# Nanobody design against an HTH HARE-type domain-containing protein

The target was an HTH HARE-type domain-containing protein from Pseudonocardiaceae.

Target sequence: MAETLTAQEVAQWMANQVSEHGELYQEDALHLIEKNFGEEFTEQKDNGSWGIASAVLKAFTSLTTETVVWVKGERYWRPREDGDAPGRSQDA

Starting nanobody, numbered sequentially along the chain: QVQLVESGGGLVQPGGSLRLSCAASGFTNNDFVLGWFRQDPGKEREFVAALNWYFGSTAYADSVKGRFTISRDNAKNTLYLQMNNPKPEDTAVYYCARLDRLAISEKAEEYDYWGQGTQVTVSS

Co-folded model of the target and the binder:
């Protein structure tokens, strides 16, 4: 491997997806992260399902604290809007 | 569709310089790597250098570090390889290649698209 990427770089890519496309579904992000960056940025969660690596999610949340929200029922991220409730998670 | 067209090959003297170009088209996003490989007759393609189009990072084979420089012109969708101080062992057909991933790979079999190649001959 000629290039080793960091969780911060993958998180920046996630932030760019949200800003450029207006949405990023968790399922799509997981697939694209594995495809574009590799399996090391994915992990099996305690419930047995596959997800985005915790280091990537932590970096992504830190990078986008004021700019991105999580829509809980629909399981996607989008840019924060003026009418949104305080905090990361929003109801659909 | 993706197309890669190399140019700039030719005969060069040792210690001279030559710049290869790869004009790329068919872009829908910047989620790829463009790189240079080279091939001697009877051998497999060898990694030379690559540039991550999304992040702008680069990688070089040890054999060319300090002598070759990879660069790009985003406005022209063109990748360059500046070959300074070439040696006879740099004689090869040079290929431009594209990998639809965001991490550079030195493995030729992982690259999705290839140009036609351009001959570089370093006189002995």
């Amino acid at each position: 491997m000629a290039e080793t990427l960091t969780a911060q770089e993958v998180a920046q890519w996630m932030a760019n997806q949200v800003s450029e496309h207006g949405e990023l579904y968790q399922e799509d992000a997981l697939h694209l992260i594995e495809k574009n960056f590799g399996e090391e940025f994915t992990e099996q969660k305690d419930n047995g399902s596959w997800g985005i690596a915790s280091a990537v999610l932590k970096a992504f949340t830190s990078l986008t604290t004021e700019t991105v929200v999580w829509v809980k029922g629909e399981r996607y991220w989008r840019p924060r809007e003026d009418g949104d409730a305080p905090g990361r998670s929003q109801d659909a | 569709q993706v197309q890669l067209v190399e140019s700039g090959g030719g005969l060069v003297q040792p210690g001279g310089s030559l710049r290869l170009s790869c004009a790329a088209s068919g872009f829908t996003n910047n989620d790829f790597v463009l790189g240079w490989f080279r091939q001697d007759p009877g051998k497999e393609r060898e990694f030379v250098a690559a540039l991550n189009w999304y992040f702008g990072s680069t990688a070089y084979a040890d054999s060319v570090k300090g002598r070759f420089t990879i660069s790009r012109d985003n406005a022209k969708n063109t990748l360059y390889l500046q070959m300074n101080n070439p040696k006879p062992e740099d004689t090869a057909v040079y290929y431009c290649a594209r990998l639809d991933r965001l991490a550079i790979s030195e493995k030729a079999e992982e690259y999705d698209y290839w140009g036609q190649g351009t001959q570089v001959t370093v006189s002995s």

All structures and effects on binding were computed predictions, not measurements.

## 1. L102->N

As a result of L102->N in CDR3, predicted affinity decreased. The leucine had rested against target N36 and F37, with a backbone hydrogen bond to N36. The candidate could not be placed reliably, but a polar amide probably suited the F37 ring less well. The starting nanobody remained the working design.

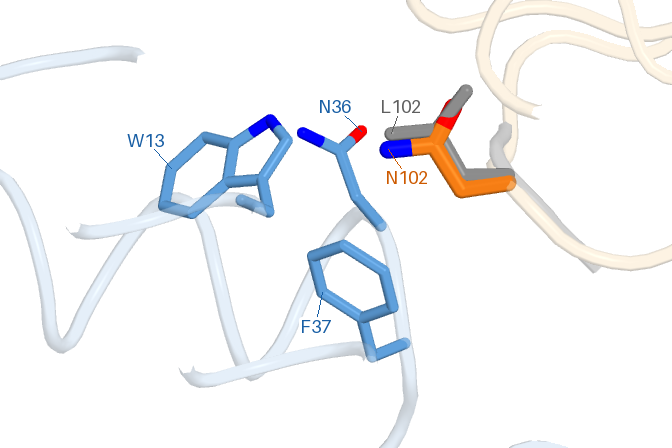
L102->N, with the old side chain in gray, the new one in orange and target W13, N36 and F37 in blue. Each close-up shows one of several predicted models, with close polar atoms joined by dashes; the text follows the consensus of the predictions, so the two can differ.

## 2. D31->W and N52->R

As far as predicted binding went, D31->W in CDR1 with N52->R in CDR2 was highly detrimental. D31 had only grazed target W13, while N52 had hydrogen-bonded to target E3. No dependable complex emerged, and the pair was dropped. Either larger side chain may have crowded the interface.

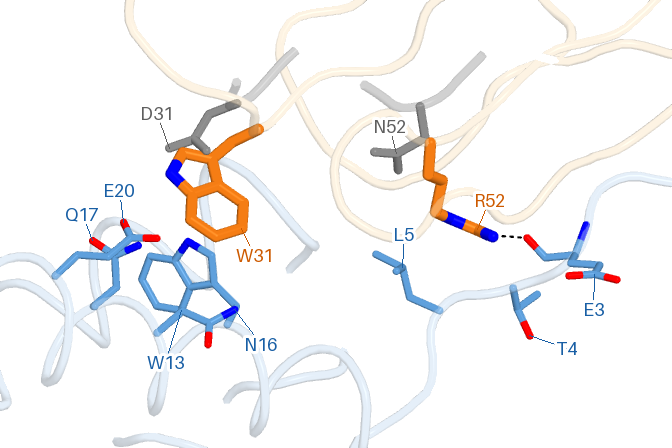
D31->W and N52->R near target E3, L5, W13 and N16.

## 3. Y54->W and R101->K

Introduced into the working design, Y54->W and R101->K produced a large loss in predicted binding. Y54 in CDR2 had lain against target W13 and N16 and hydrogen-bonded to N16, whereas R101 in CDR3 only brushed target K35 and N36. This made the lost tyrosine the likelier cause, although the discarded candidate gave no trustworthy structure to check.

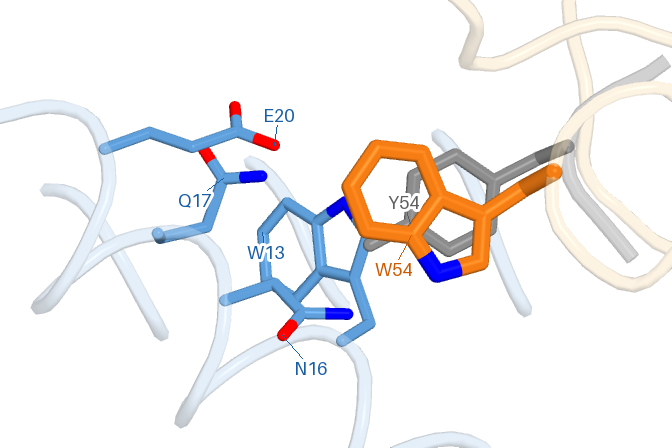
Y54->W near target W13, N16, Q17 and E20.

## 4. N52->S and A103->K

When N52->S and A103->K were put into the binder, predicted affinity fell sharply, and the working design stood. N52 had bonded to target E3, and A103 in CDR3 had touched target L5. Serine may have been too short to reach E3, but the new contacts were uncertain and the two effects could not be separated.

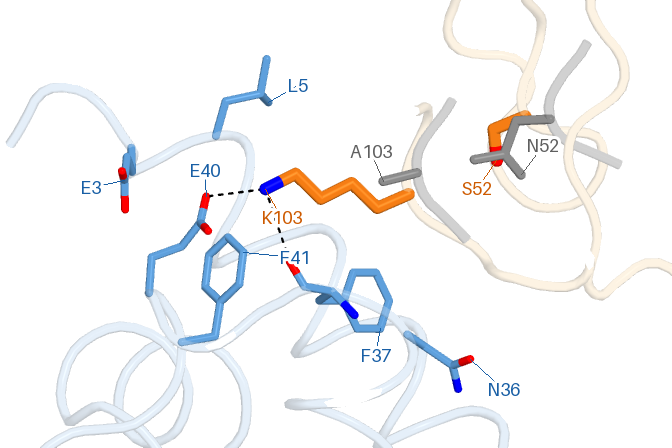
N52->S and A103->K near target E3, L5, F37 and E40.

## 5. L102->M and I104->L

As a result of L102->M and I104->L, modelled affinity decreased, and neither was kept. L102 had met target N36 and F37, while I104 had leaned on target E3 and bonded to it through the binder's backbone. The candidate found no convincing position. Both replacements were hydrophobic, which suggested that shape also mattered in this part of CDR3.

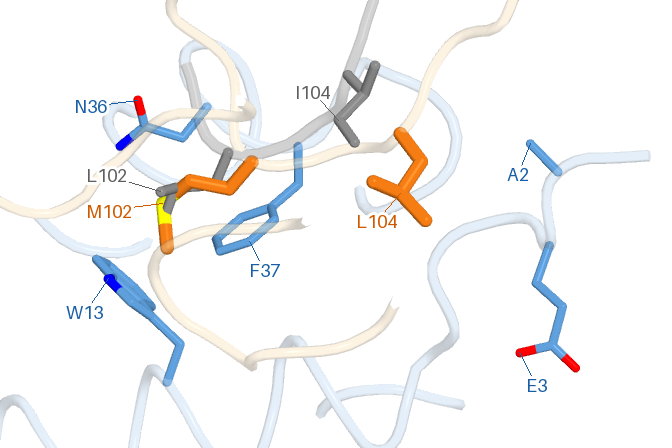
L102->M and I104->L near target E3, W13, N36 and F37.

## 6. N30->D and L102->I

For predicted binding, N30->D with L102->I was highly beneficial. Position 30 in CDR1 had no lasting target contact before or after. I102 preserved the leucine's packing against target N36 and F37 and its backbone bond to N36. Next door, binder A103 gained its own backbone bond to N36 and a contact with F37.

Isoleucine branches close to the main chain and favors extended conformations, so it may have helped the two backbones pair. A contribution from D30 could not be excluded, and both replacements entered the working design.

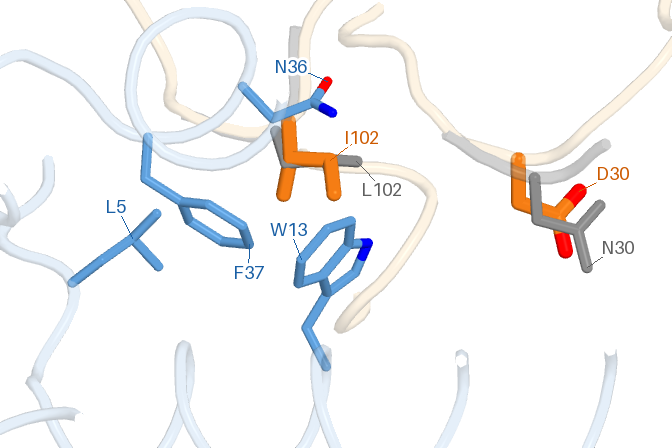
N30->D and L102->I, with target L5, W13, N36 and F37.

## 7. S57->F

Introduced into the working design, S57->F in CDR2 produced essentially no change in predicted binding. The serine's hydrogen bond to target E3 gave way to ring contacts with target E3, L5 and E9. Binder T58 gained a backbone bond to E3, while I104 stopped packing against it. Gains and losses apparently cancelled, and the candidate was set aside.

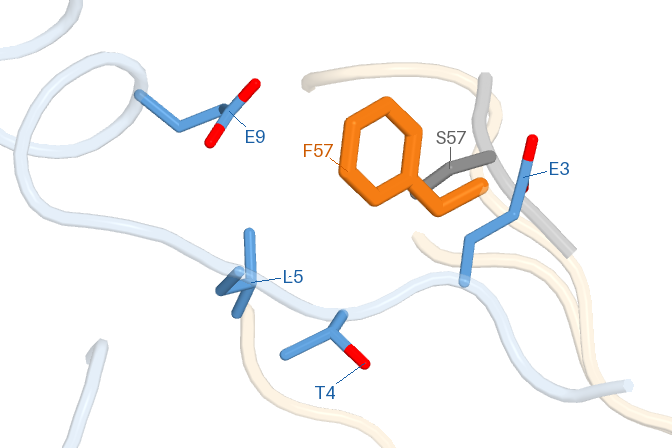
S57->F near target E3, T4, L5 and E9.

## 8. R101->F and I104->N

When R101->F and I104->N went into the binder, computed affinity fell steeply. R101 had by now settled against target N36, and I104 still contacted target E3. The rejected candidate had no reliable binding geometry. Removing a positive charge near an acidic target or losing the isoleucine's nonpolar bulk could each have been responsible.

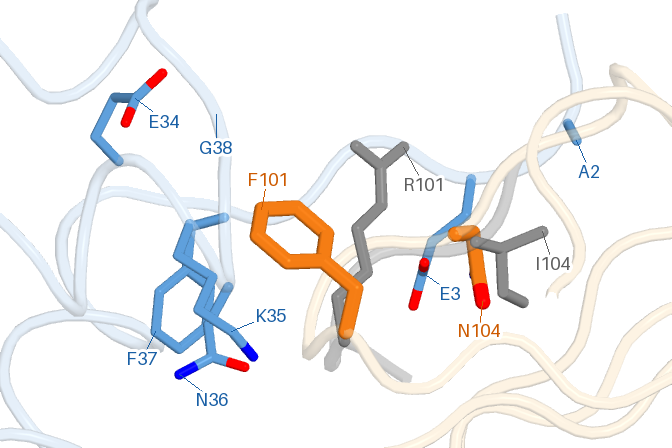
R101->F and I104->N overlaid on the earlier design's pose, near target E3, K35 and N36.

## 9. A103->K

As a result of A103->K, predicted affinity increased. Lysine retained the alanine's backbone bond to target N36 and contact with F37, and added packing against target L5 and a salt bridge to E40. Binder I102 gained a further backbone bond to N36, while R101 lost its packing there.

Lysine seemed to suit a hydrophobic patch bordered by an acid, offering a nonpolar stem and a charged tip. It was carried forward. The loss in candidate 4 therefore probably reflected N52->S or the different residues at binder positions 30 and 102.

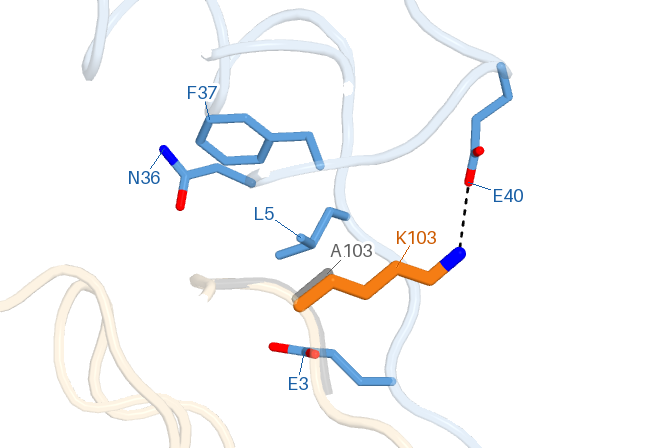
A103->K near target L5, N36, F37 and E40.

## 10. K103->Y and I104->N

As far as modelled binding went, K103->Y with I104->N was strongly detrimental, and both were discarded. No credible complex was obtained, but tyrosine could not have reproduced the salt bridge to target E40. I104->N, beside target E3, had now featured in two large losses, though never alone.

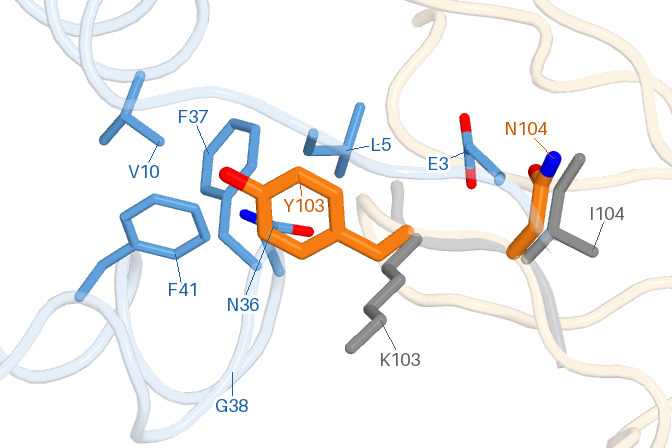
K103->Y and I104->N overlaid on the earlier design's pose, near target E3, L5, N36 and F37.

## 11. Y54->F and F55->Y

Introduced together, Y54->F and F55->Y produced a large loss in expected binding and were not retained. Y54 had contacted target W13 and hydrogen-bonded to N16, while F55 had lain against target E9 and F37. The candidate's placement was uncertain. Moving the hydroxyl between rings may have removed the N16 bond, forced a polar group against F37, or both.

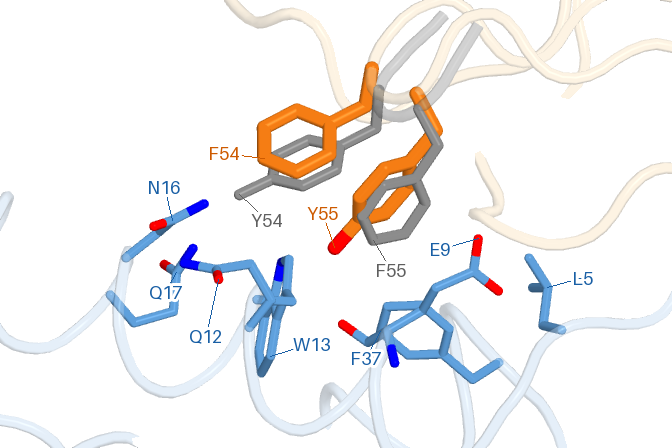
Y54->F and F55->Y overlaid on the earlier design's pose, near target E9, W13, N16 and F37.

## 12. S57->F and A59->T

When S57->F and A59->T were put into the binder, predicted affinity rose. F57 traded the serine's bond to target E3 for packing across E3, T4, L5 and E9. A59 had skimmed target M1 and E3, whereas T59 made no persistent contact. Binder F55 gained contact with L5, and T58 formed hydrogen bonds to E3. Meanwhile, binder N52 and I104 lost their bonds to E3, and I102 lost its extra bond to target N36.

S57->F alone had been neutral, so the gain may have depended on T59 or on the K103 acquired since. Both replacements joined the working design.

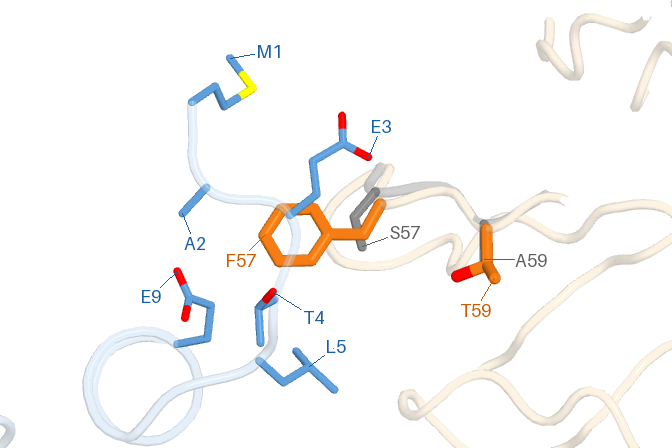
S57->F and A59->T near target M1, E3, T4, L5 and E9.

## 13. Y54->E

As a result of Y54->E, predicted affinity decreased greatly, so the tyrosine stayed. Its ring had packed against target W13, and it had hydrogen-bonded to target N16. The candidate yielded no dependable structure. Glutamate probably could not replace the aromatic surface, and its charge may have been repelled by nearby target E20.

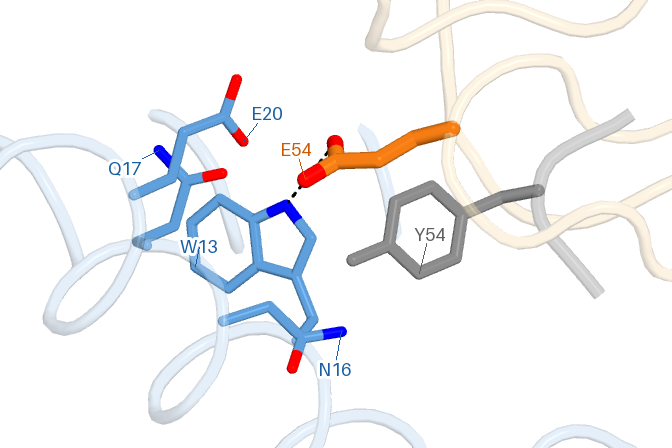
Y54->E near target W13, N16, Q17 and E20.

## 14. F32->L and E106->G

In terms of predicted binding, F32->L in CDR1 with E106->G in CDR3 was highly detrimental. Neither original residue consistently touched the target in the working design, and the candidate could not be positioned reliably. Contacts did not explain the loss, and the pair was dropped.

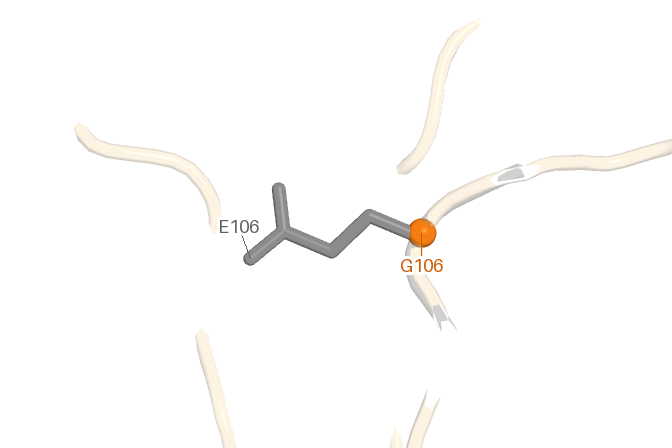
E106->G overlaid on the earlier design's pose, with no target residue close enough to draw.

## 15. V33->T and E106->G

Introduced into the working design, V33->T in CDR1 and E106->G produced little net change in predicted binding and were not adopted. Neither position had a stable target contact before or after. Tolerance of G106 here pointed to F32->L as the likelier problem in candidate 14, perhaps because F32 supported the binding loops.

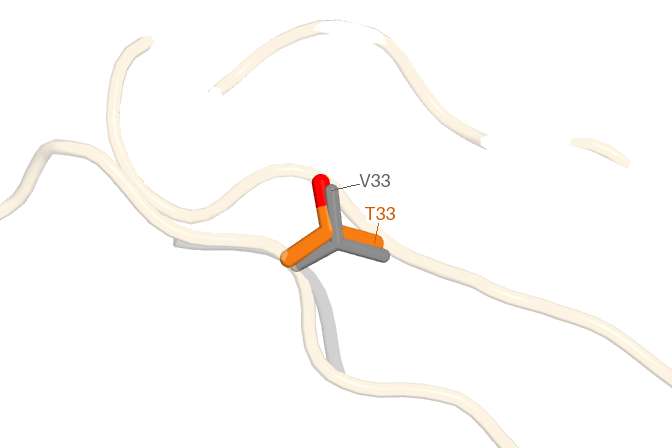
V33->T, with no target residue close enough to draw.

## 16. N52->R and F57->Y

When N52->R and F57->Y went into the binder, modelled affinity fell sharply, and neither was kept. N52 had only grazed target L5, while F57 had covered target E3, T4, L5 and E9. The new contacts were unresolved. Arginine may have been too bulky, as suspected in candidate 2, but the added hydroxyl could also have interfered.

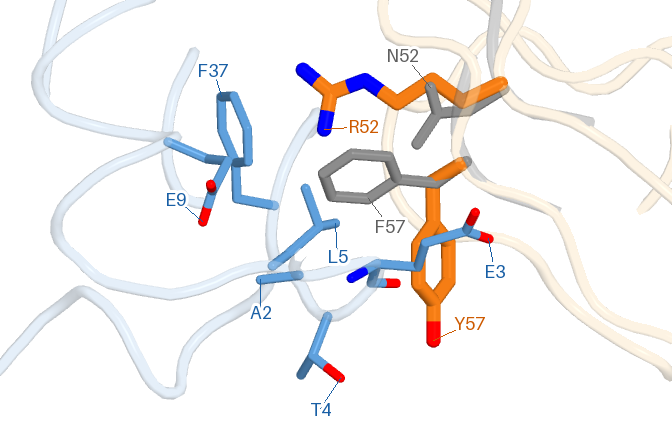
N52->R and F57->Y overlaid on the earlier design's pose, near target E3, T4, L5 and E9.

## Final design and target preferences

Candidate 12 was the best design, with predicted binding far better than that of the starting nanobody. It carried N30->D, S57->F, A59->T, L102->I and A103->K.

Final sequence: QVQLVESGGGLVQPGGSLRLSCAASGFTNDDFVLGWFRQDPGKEREFVAALNWYFGFTTYADSVKGRFTISRDNAKNTLYLQMNNPKPEDTAVYYCARLDRIKISEKAEEYDYWGQGTQVTVSS

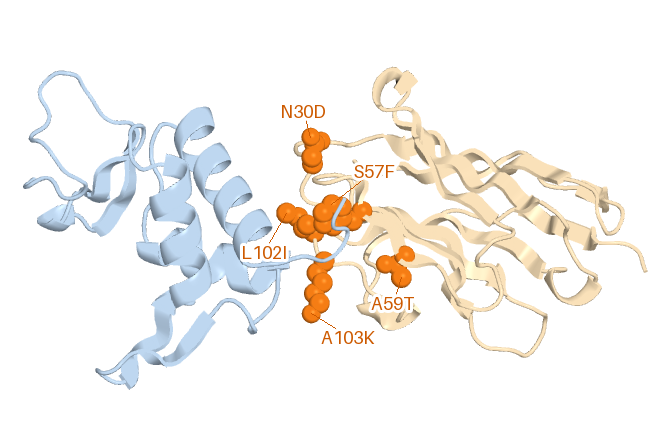
The final complex, with the target in pale blue, the binder in pale orange and side chains that differ from the start as orange spheres.

The predictions favored an aromatic CDR2: Y54 against target W13 with a hydrogen bond to N16, and F55 and F57 over target L5 and E9, while T58 bonded to target E3. In CDR3, they favored a branched, hydrophobic I102 against target L5 and F37 and a long, positive K103 reaching target E40, both pairing with the backbone of target N36. Binder D31 and R101 also touched N36, and the backbone of D100 bonded to target K35.

The predictions disfavored glutamate at binder position 54 and asparagine at 102. On weaker evidence from paired replacements, they also argued against arginine or serine at 52, other aromatic rings at 54, 55 and 57, and replacing F32 or I104.